# Changing a minibinder against an Escherichia coli LexA family transcriptional regulator

The target is a LexA family transcriptional regulator from Escherichia coli.

Target sequence: MTTLTQCQQQVLDMLISYQKERGFPPTNQEVATMLGYRSVNAAVEHLRALEKKGVITIKRGVARGITLHTAVPDDDRDGAGLTRSLM

Starting binder: SIDLEDVVLEIAWQNHQRAMRLVREANAGESERVIRRKIDIVNDLFEDFMDAAKEVLEKFERRDRGDPEARERALKRVNRAARDFREKVEKIL

In silico complex, binder last:
């Protein structure tokens, strides 16, 4: 169980929202833009802090290499009652 | 306890957000060019703050991450750099 700072939670929520809306994670430059930073380096520092806490993984040298490790966002509500088996 | 890097990044985030809000509020009636120029200045100042904060973090990581006195001194230095940033932003609003 990892505790996120207020800022870290906001950055994570932004990543989740971006991926939910677009279907893929943002680039580092897109993260910088969304955070209001001109410097990609500042944005990367925030992303590395999230990675240290295990809530994302960042693949180096890969555009859109952020992988979210959050709970399934809009998963089926039938965690108790399971998937349909008709077909 | 919260890692010093986490605290520093929170300070950076809050100060940058505040600066951007203040510039936009103070210049709500100005042209796009004026607002952009002031945003560029804020970002130049923010890069100076981030460089100072990074230097503090690197020295702290090298010396003793478990030393509460060293951590307190590092945090005071970052807070001073943040105050300098805020004062410079106020001069250009």
């Amino acid at each position: 169980m990892t505790t996120l700072t207020q800022c870290q939670q906001q950055v994570l929520d932004m990543l989740i929202s971006y991926q939910k809306e677009r279907g893929f994670p943002p680039t580092n430059q897109e993260v910088a833009t969304m955070l209001g930073y001109r410097s990609v380096n500042a944005a990367v520092e925030h992303l590395r802090a999230l990675e240290k806490k295990g809530v994302i993984t960042i693949k180096r040298g890969v555009a859109r290499g952020i992988t979210l490790h959050t709970a399934v966002p809009d998963d089926d509500r039938d965690g108790a009652g399971l998937t349909r088996s008709l077909m | 306890s919260i890692d010093l890097e986490d605290v520093v990044l929170e300070i950076a985030w809050q100060n940058h957000q505040r600066a951007m809000r203040l510039v936009r509020e103070a210049n709500a009636g100005e042209s796009e060019r004026v607002i952009r120029r002031k945003i560029d200045i804020v970002n130049d100042l923010f890069e100076d703050f981030m460089d100072a904060a990074k230097e503090v973090l690197e020295k702290f990581e090298r010396r003793d991450r478990g030393d509460p006195e060293a951590r307190e001194r590092a945090l005071k230095r970052v807070n001073r750099a943040a105050r300098d940033f805020r004062e410079k932003v106020e001069k250009i609003l």

All structures and binding effects here come from computation, not measurement.

## H16I+M20L

Problem: Which way does predicted affinity move with the binder changes H16I+M20L?

Solution: Sharply downward. In the first helix, H16 rests against target G36 and Y37, whereas I16 keeps only Y37 and L20 takes up G36. Branched isoleucine may fit this loop less well than a flat, polar ring, though either change could be responsible. The starting binder remains the parent, meaning the best design so far.

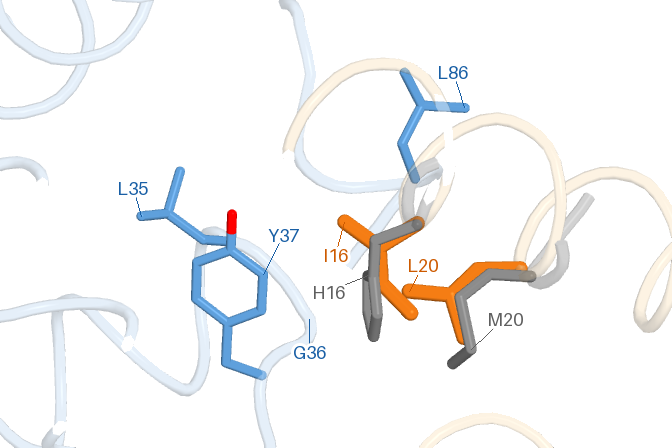
H16I+M20L near target L35, G36, Y37 and L86, with old side chains gray, new ones orange and target residues blue. These views use one predicted model apiece and draw its polar contacts as dashes; only those that persist from model to model count as bonds in the text.

## E47H+E72R

Problem: How does the E47H+E72R variant compare with the parent in predicted affinity?

Solution: It falls short and is dropped. Binder E47, in the second helix, forms a salt bridge with target R38, while H47 finds no lasting partner. Position 72, in the third helix, has none before or after. The lost bridge is conspicuous, but this pair cannot establish it as the cause.

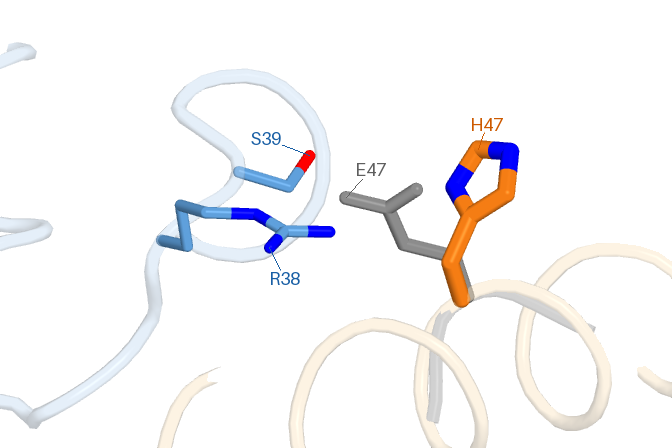
E47H beside target R38 and S39.

## D3Q

Problem: Does D3Q make the binder stickier in the model?

Solution: No, less sticky, so D3 stays. This binder loop residue only grazes target K52, and glutamine makes no stable contact. So small a difference leaves the decline unexplained.

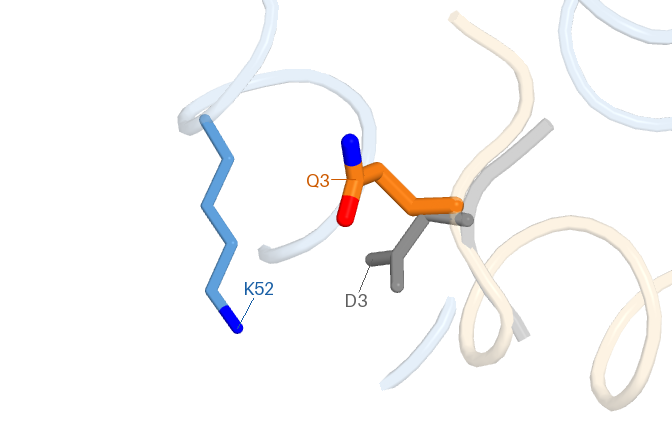
D3Q near target K52.

## M50F

Problem: What is the expected binding outcome of M50F?

Solution: Probably improved binding. In the second helix, M50 touches target A42, while F50 spreads across N41, A42 and E45. The broad, rigid ring likely covers this surface more fully. Nearby, binder E47 trades its bridge to target R38 for hydrogen bonds with S39 and N41. This variant becomes the parent.

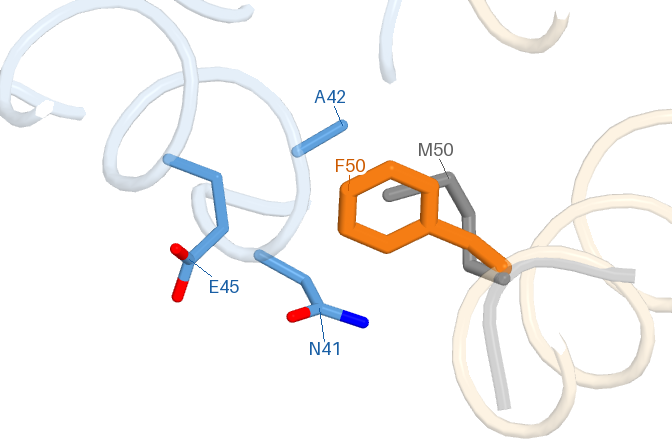
M50F with target N41, A42 and E45.

## K54M+E58R

Problem: Would the K54M+E58R variant be predicted to outcompete the parent for the target?

Solution: Yes, plausibly it would. Binder K54 hydrogen-bonds to target N41 and pairs with E45. M54 gives up those polar links but still lies against E45, while R58, further along the second helix, supplies a salt bridge that E58 could not. Dividing packing and charge pairing between two residues may suit this acidic site. Both changes carry forward and share the credit.

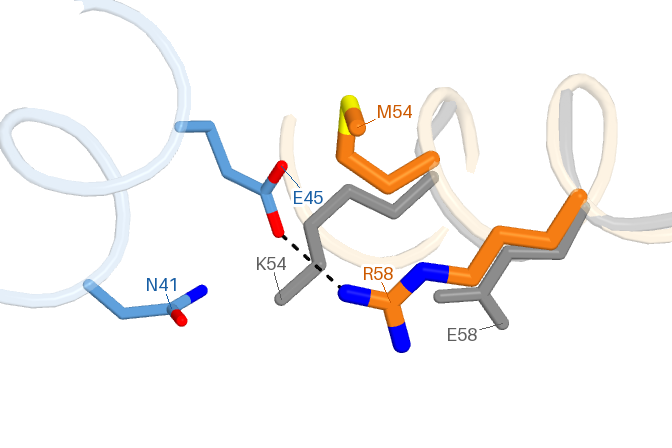
K54M+E58R with target N41 and E45.

## D6W+Q17F

Problem: In short, what is the expected effect of D6W+Q17F on binding?

Solution: It is expected to diminish binding greatly, and the parent stands. In the first helix, D6 hydrogen-bonds to target Q8 and forms a salt bridge with K53. W6 lies across T5, Q8, A49, L50 and K53 but makes neither bond. F17 exchanges a hydrogen bond to the target L35 backbone for contact with S85 and L86. Aromatic bulk apparently cannot make up for these polar links.

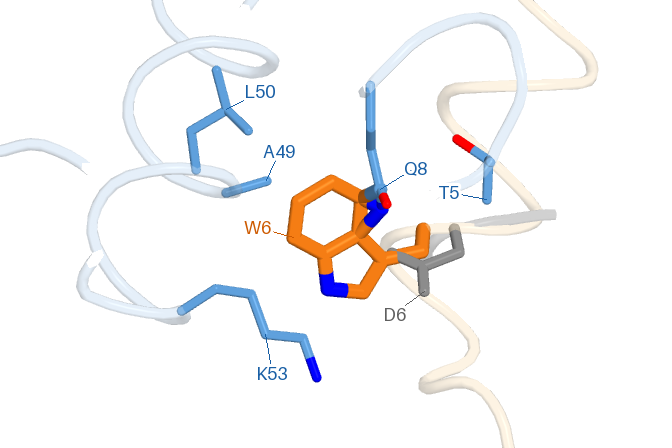
D6W among target T5, Q8, A49, L50 and K53.

## W13Y

Problem: In which direction does W13Y move the computed affinity?

Solution: Nowhere much, so W13 stays. This first-helix tryptophan touches target C7, L35 and Y37 and hydrogen-bonds to Q10. Tyrosine retains only C7 and L35, suggesting that a smaller aromatic ring suffices and the hydrogen bond is dispensable.

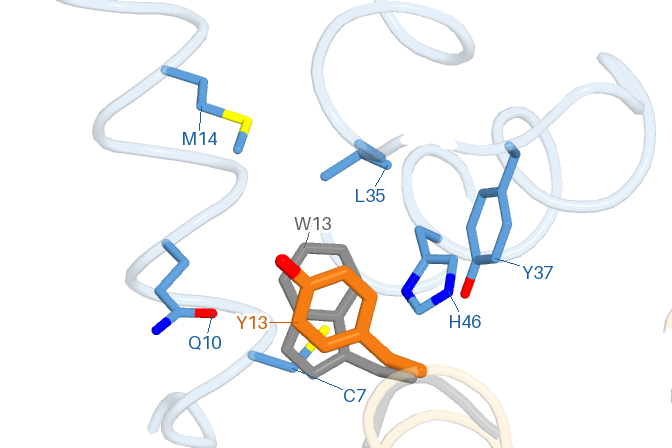
W13Y with target C7, Q10, M14, L35, Y37 and H46.

## E5F+F50E

Problem: How does E5F+F50E measure up to the parent in predicted affinity?

Solution: It falls far short and is discarded. In the first helix, F5 touches target A49 but forfeits the salt bridge from E5 to target K52. E50 keeps target A42 but loses the ring's contact with E45, and binder R58 loses its bridge too. A carboxylate near acidic E45 is plausibly unfavorable, though its cost cannot be separated from that of E5F.

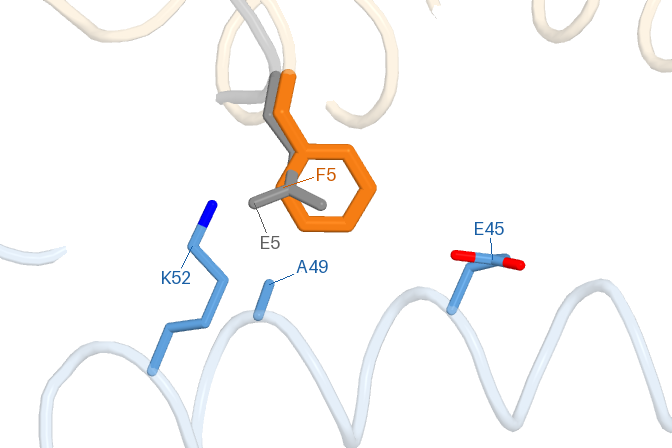
E5F near target E45, A49 and K52.

## W13F+E30R

Problem: Is the binder predicted to be stickier with W13F+E30R?

Solution: No, about equally sticky, and neither change is kept. F13 sits against target C7, Q10 and H46, giving up L35, Y37 and the hydrogen bond to Q10. Binder loop position 30 has no regular partner either way. Again, another aromatic ring seems able to stand in for tryptophan.

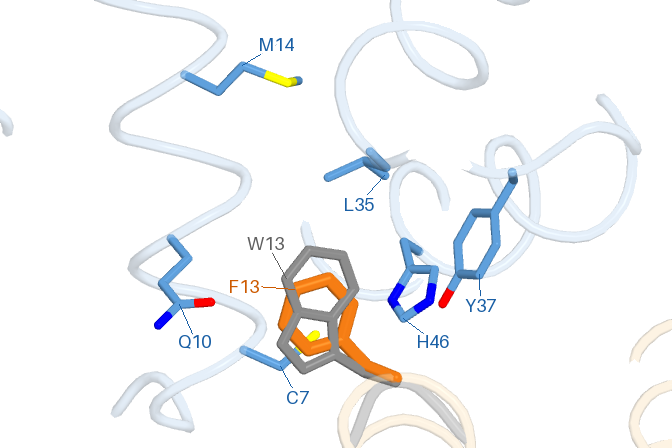
W13F with target C7, Q10, M14, L35, Y37 and H46.

## E47Y

Problem: What binding outcome should we expect from E47Y?

Solution: Probably unchanged binding, so the parent stays. Tyrosine loses the salt bridge to target R38 but lies along R38 and S39 and hydrogen-bonds to their backbone. Either these contacts compensate, or the bridge contributes little.

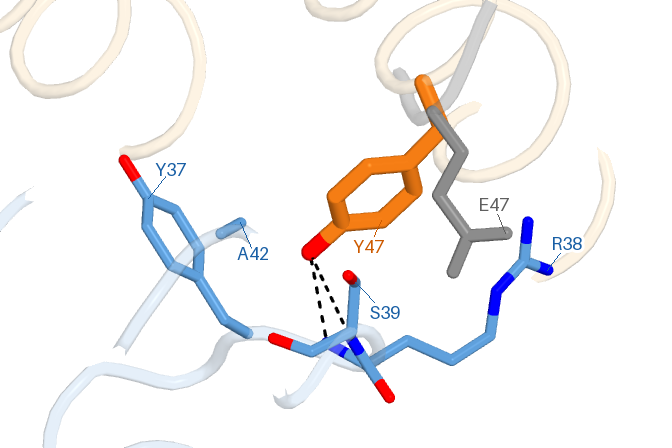
E47Y beside target Y37, R38, S39 and A42.

## E10Q+E47N

Problem: Would E10Q+E47N outcompete the parent in the model?

Solution: Plausibly not; they look evenly matched, and the parent is retained. In the first helix, binder Q10 preserves the hydrogen bond to the target C7 backbone and adds one to T5. N47 merely brushes target R38 and S39, another hint that the salt bridge from this position is optional.

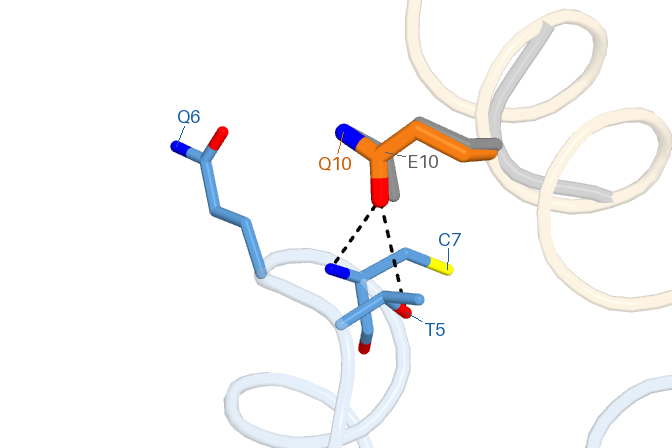
E10Q near target T5, Q6 and C7.

## N43L+E47D

Problem: Briefly, what effect is N43L+E47D expected to have?

Solution: It is expected to enhance binding, and both changes join the parent. In the second helix, L43 leans on target R38 as N43 does, while the shorter D47 loses its salt bridge. Leucine may better suit the hydrocarbon stretch of arginine, although neither change is tested alone. Hydrogen bonds also shift: binder Q14 gains one to target Q6, H16 to the target G36 backbone, and the D40 backbone to target R38, while Q17 loses its bond to target L35.

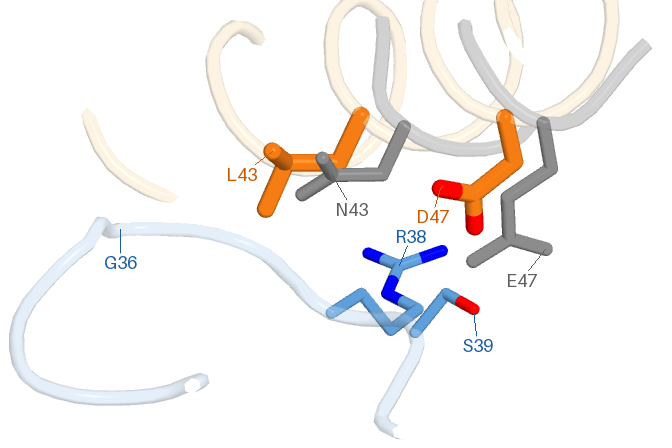
N43L+E47D with target G36, R38 and S39.

## E5D+L43P

Problem: Where does predicted affinity go with E5D+L43P?

Solution: Downward, so the variant is set aside. D5 still pairs with target K52 and P43 still touches target R38, but binder D40 loses its salt bridge to that arginine. Proline lacks a backbone amide hydrogen and may distort the second helix, though E5D could also contribute.

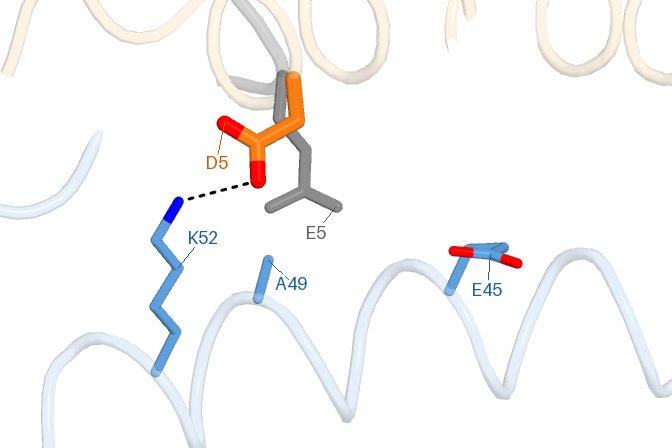
E5D near target E45, A49 and K52.

## W13F+N79R

Problem: How does the computed affinity of W13F+N79R compare with the parent's?

Solution: It matches closely, and the parent continues. F13 keeps target C7 and Q10 and exchanges Q6 for L35 and H46, consistent with a site that accepts several rings. Binder position 79, in the third helix, makes no sustained contact in either form.

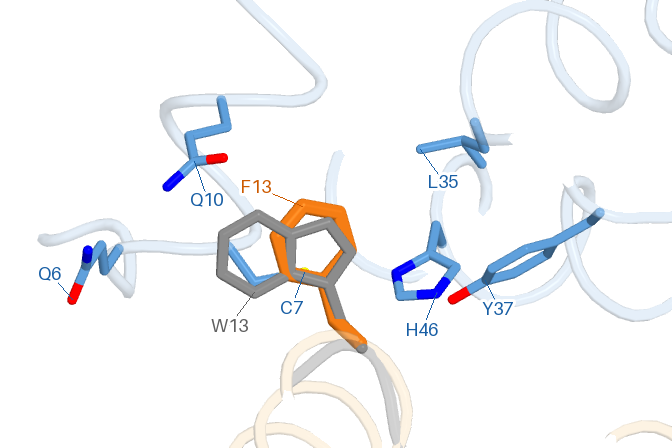
W13F with target Q6, C7, Q10, L35, Y37 and H46.

## D3S

Problem: Does D3S make the modelled binder stickier?

Solution: No, about equally sticky, so it is not adopted. Neither aspartate nor serine at this loop position holds on to the target. The contacts do not reveal why serine is tolerated here when glutamine sets the earlier parent back.

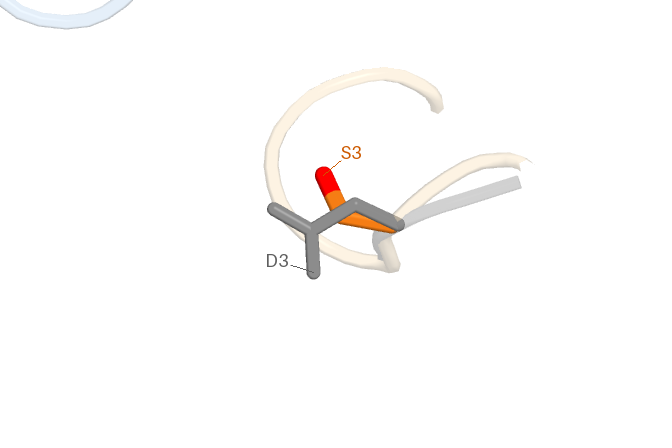
D3S, with no target residue close enough to draw.

## D51G

Problem: What is the expected outcome for binding with D51G?

Solution: Probably no change, and D51 stays. Neither residue at this second-helix position engages the target steadily. Glycine can loosen a helix, and binder Q14 loses its hydrogen bond to target Q6, but no clear penalty appears.

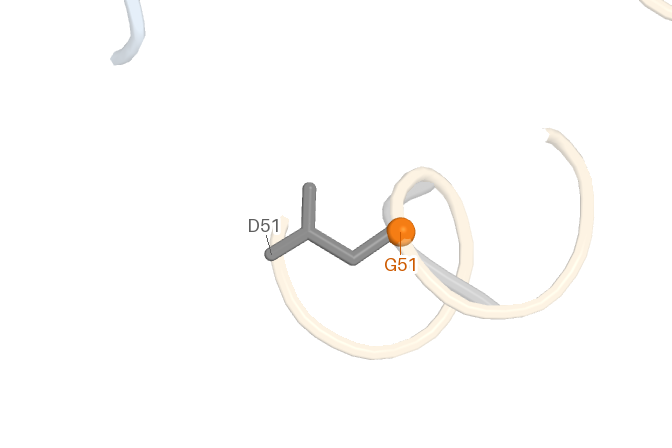
D51G, with no target residue near enough to show.

## L9F+F46L

Problem: Would L9F+F46L be expected to beat the parent to the target?

Solution: No, plausibly it would lose by a wide margin, so it is dropped. In the first helix, L9 nestles against target E45 and H46, and F9 adds A49. In the second, F46 rests on target Y37, whereas L46 only skims G36. Lost aromatic packing is a likely cost, but crowding by F9 may matter too.

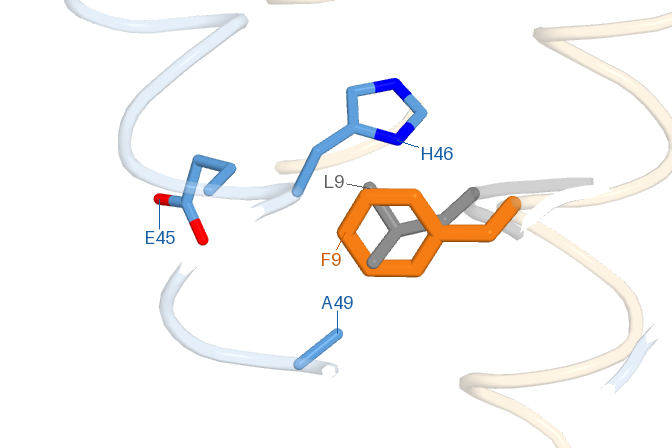
L9F with target E45, H46 and A49.

## L43N+M54K

Problem: How is L43N+M54K expected to affect binding?

Solution: It is expected to diminish it. Both changes restore starting residues. N43 still touches target R38, and K54 regains its bonds to target N41 and E45, but binder R58 loses its bridge to E45 and H16 its bond to target G36. At least one of L43 and M54 therefore seems useful, and the parent keeps both.

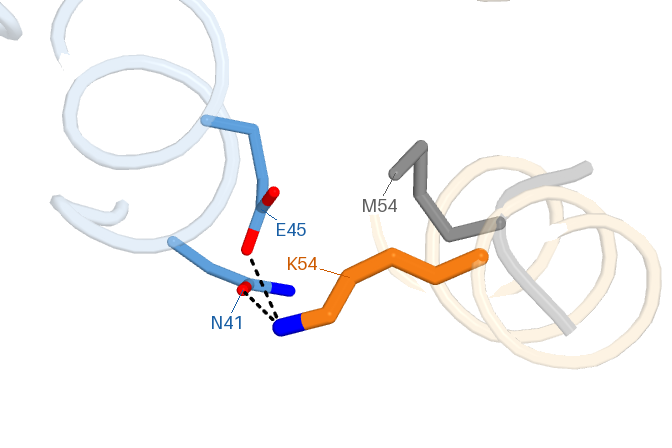
M54K beside target N41 and E45.

## Q14T

Problem: Which way does Q14T shift the predicted affinity?

Solution: Neither way appreciably, and the parent stands. In the first helix, Q14 hydrogen-bonds to target Q6, while the shorter threonine has no lasting contact. That bond may be worth little, or a new contact between binder W13 and target M14 may offset it.

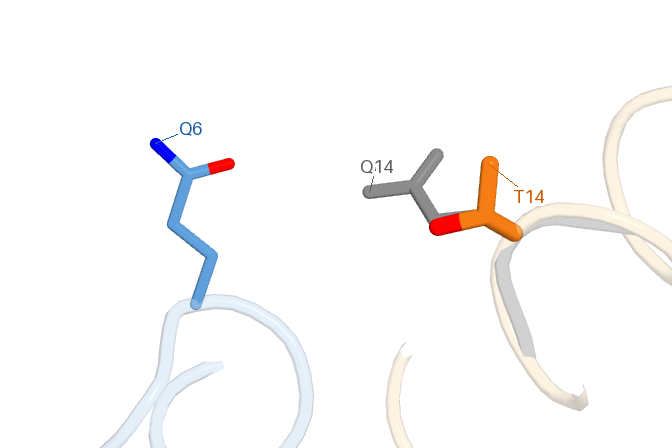
Q14T near target Q6.

## What this target wants from a binder

The best design is M50F+K54M+E58R+N43L+E47D, which is predicted to bind far better than the start and has a confidently modelled interface.

Final binder: SIDLEDVVLEIAWQNHQRAMRLVREANAGESERVIRRKIDIVLDLFDDFFDAAMEVLRKFERRDRGDPEARERALKRVNRAARDFREKVEKIL

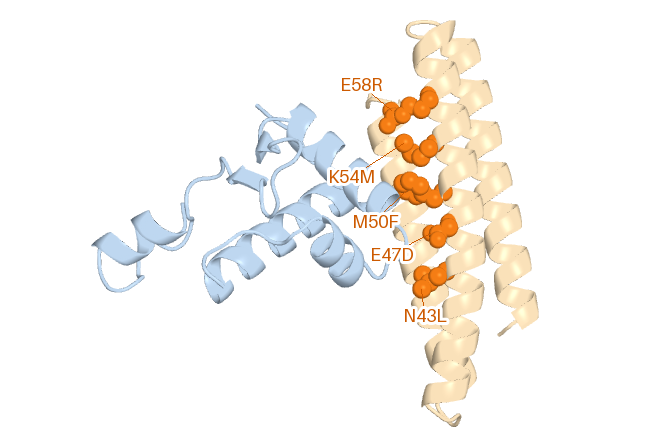
The whole final complex, with the target pale blue, the binder pale orange and side chains that differ from the start as orange spheres.

On the binder's second helix, the predictions favor hydrophobic packing next to complementary charge. F50, covering target A42 and E45, is the only gain traced to a single change. M54 with R58 suits target E45, while L43, introduced with D47, lies against target R38 as binder D40 and D44 pair with its charge.

The predictions also favor keeping binder E5 and D6 opposite target K52 and K53, L9 against target E45 and H46, and the rings of H16 and F46 on target Y37, although this evidence comes from paired changes. Binder position 13 accepts tryptophan, tyrosine or phenylalanine, and position 47 needs no salt bridge.

The combinations to avoid, by these predictions, trade the first helix's polar bonds for hydrophobic bulk, put an acid at binder position 50, remove the ring at 46, or place proline at 43 within the second helix.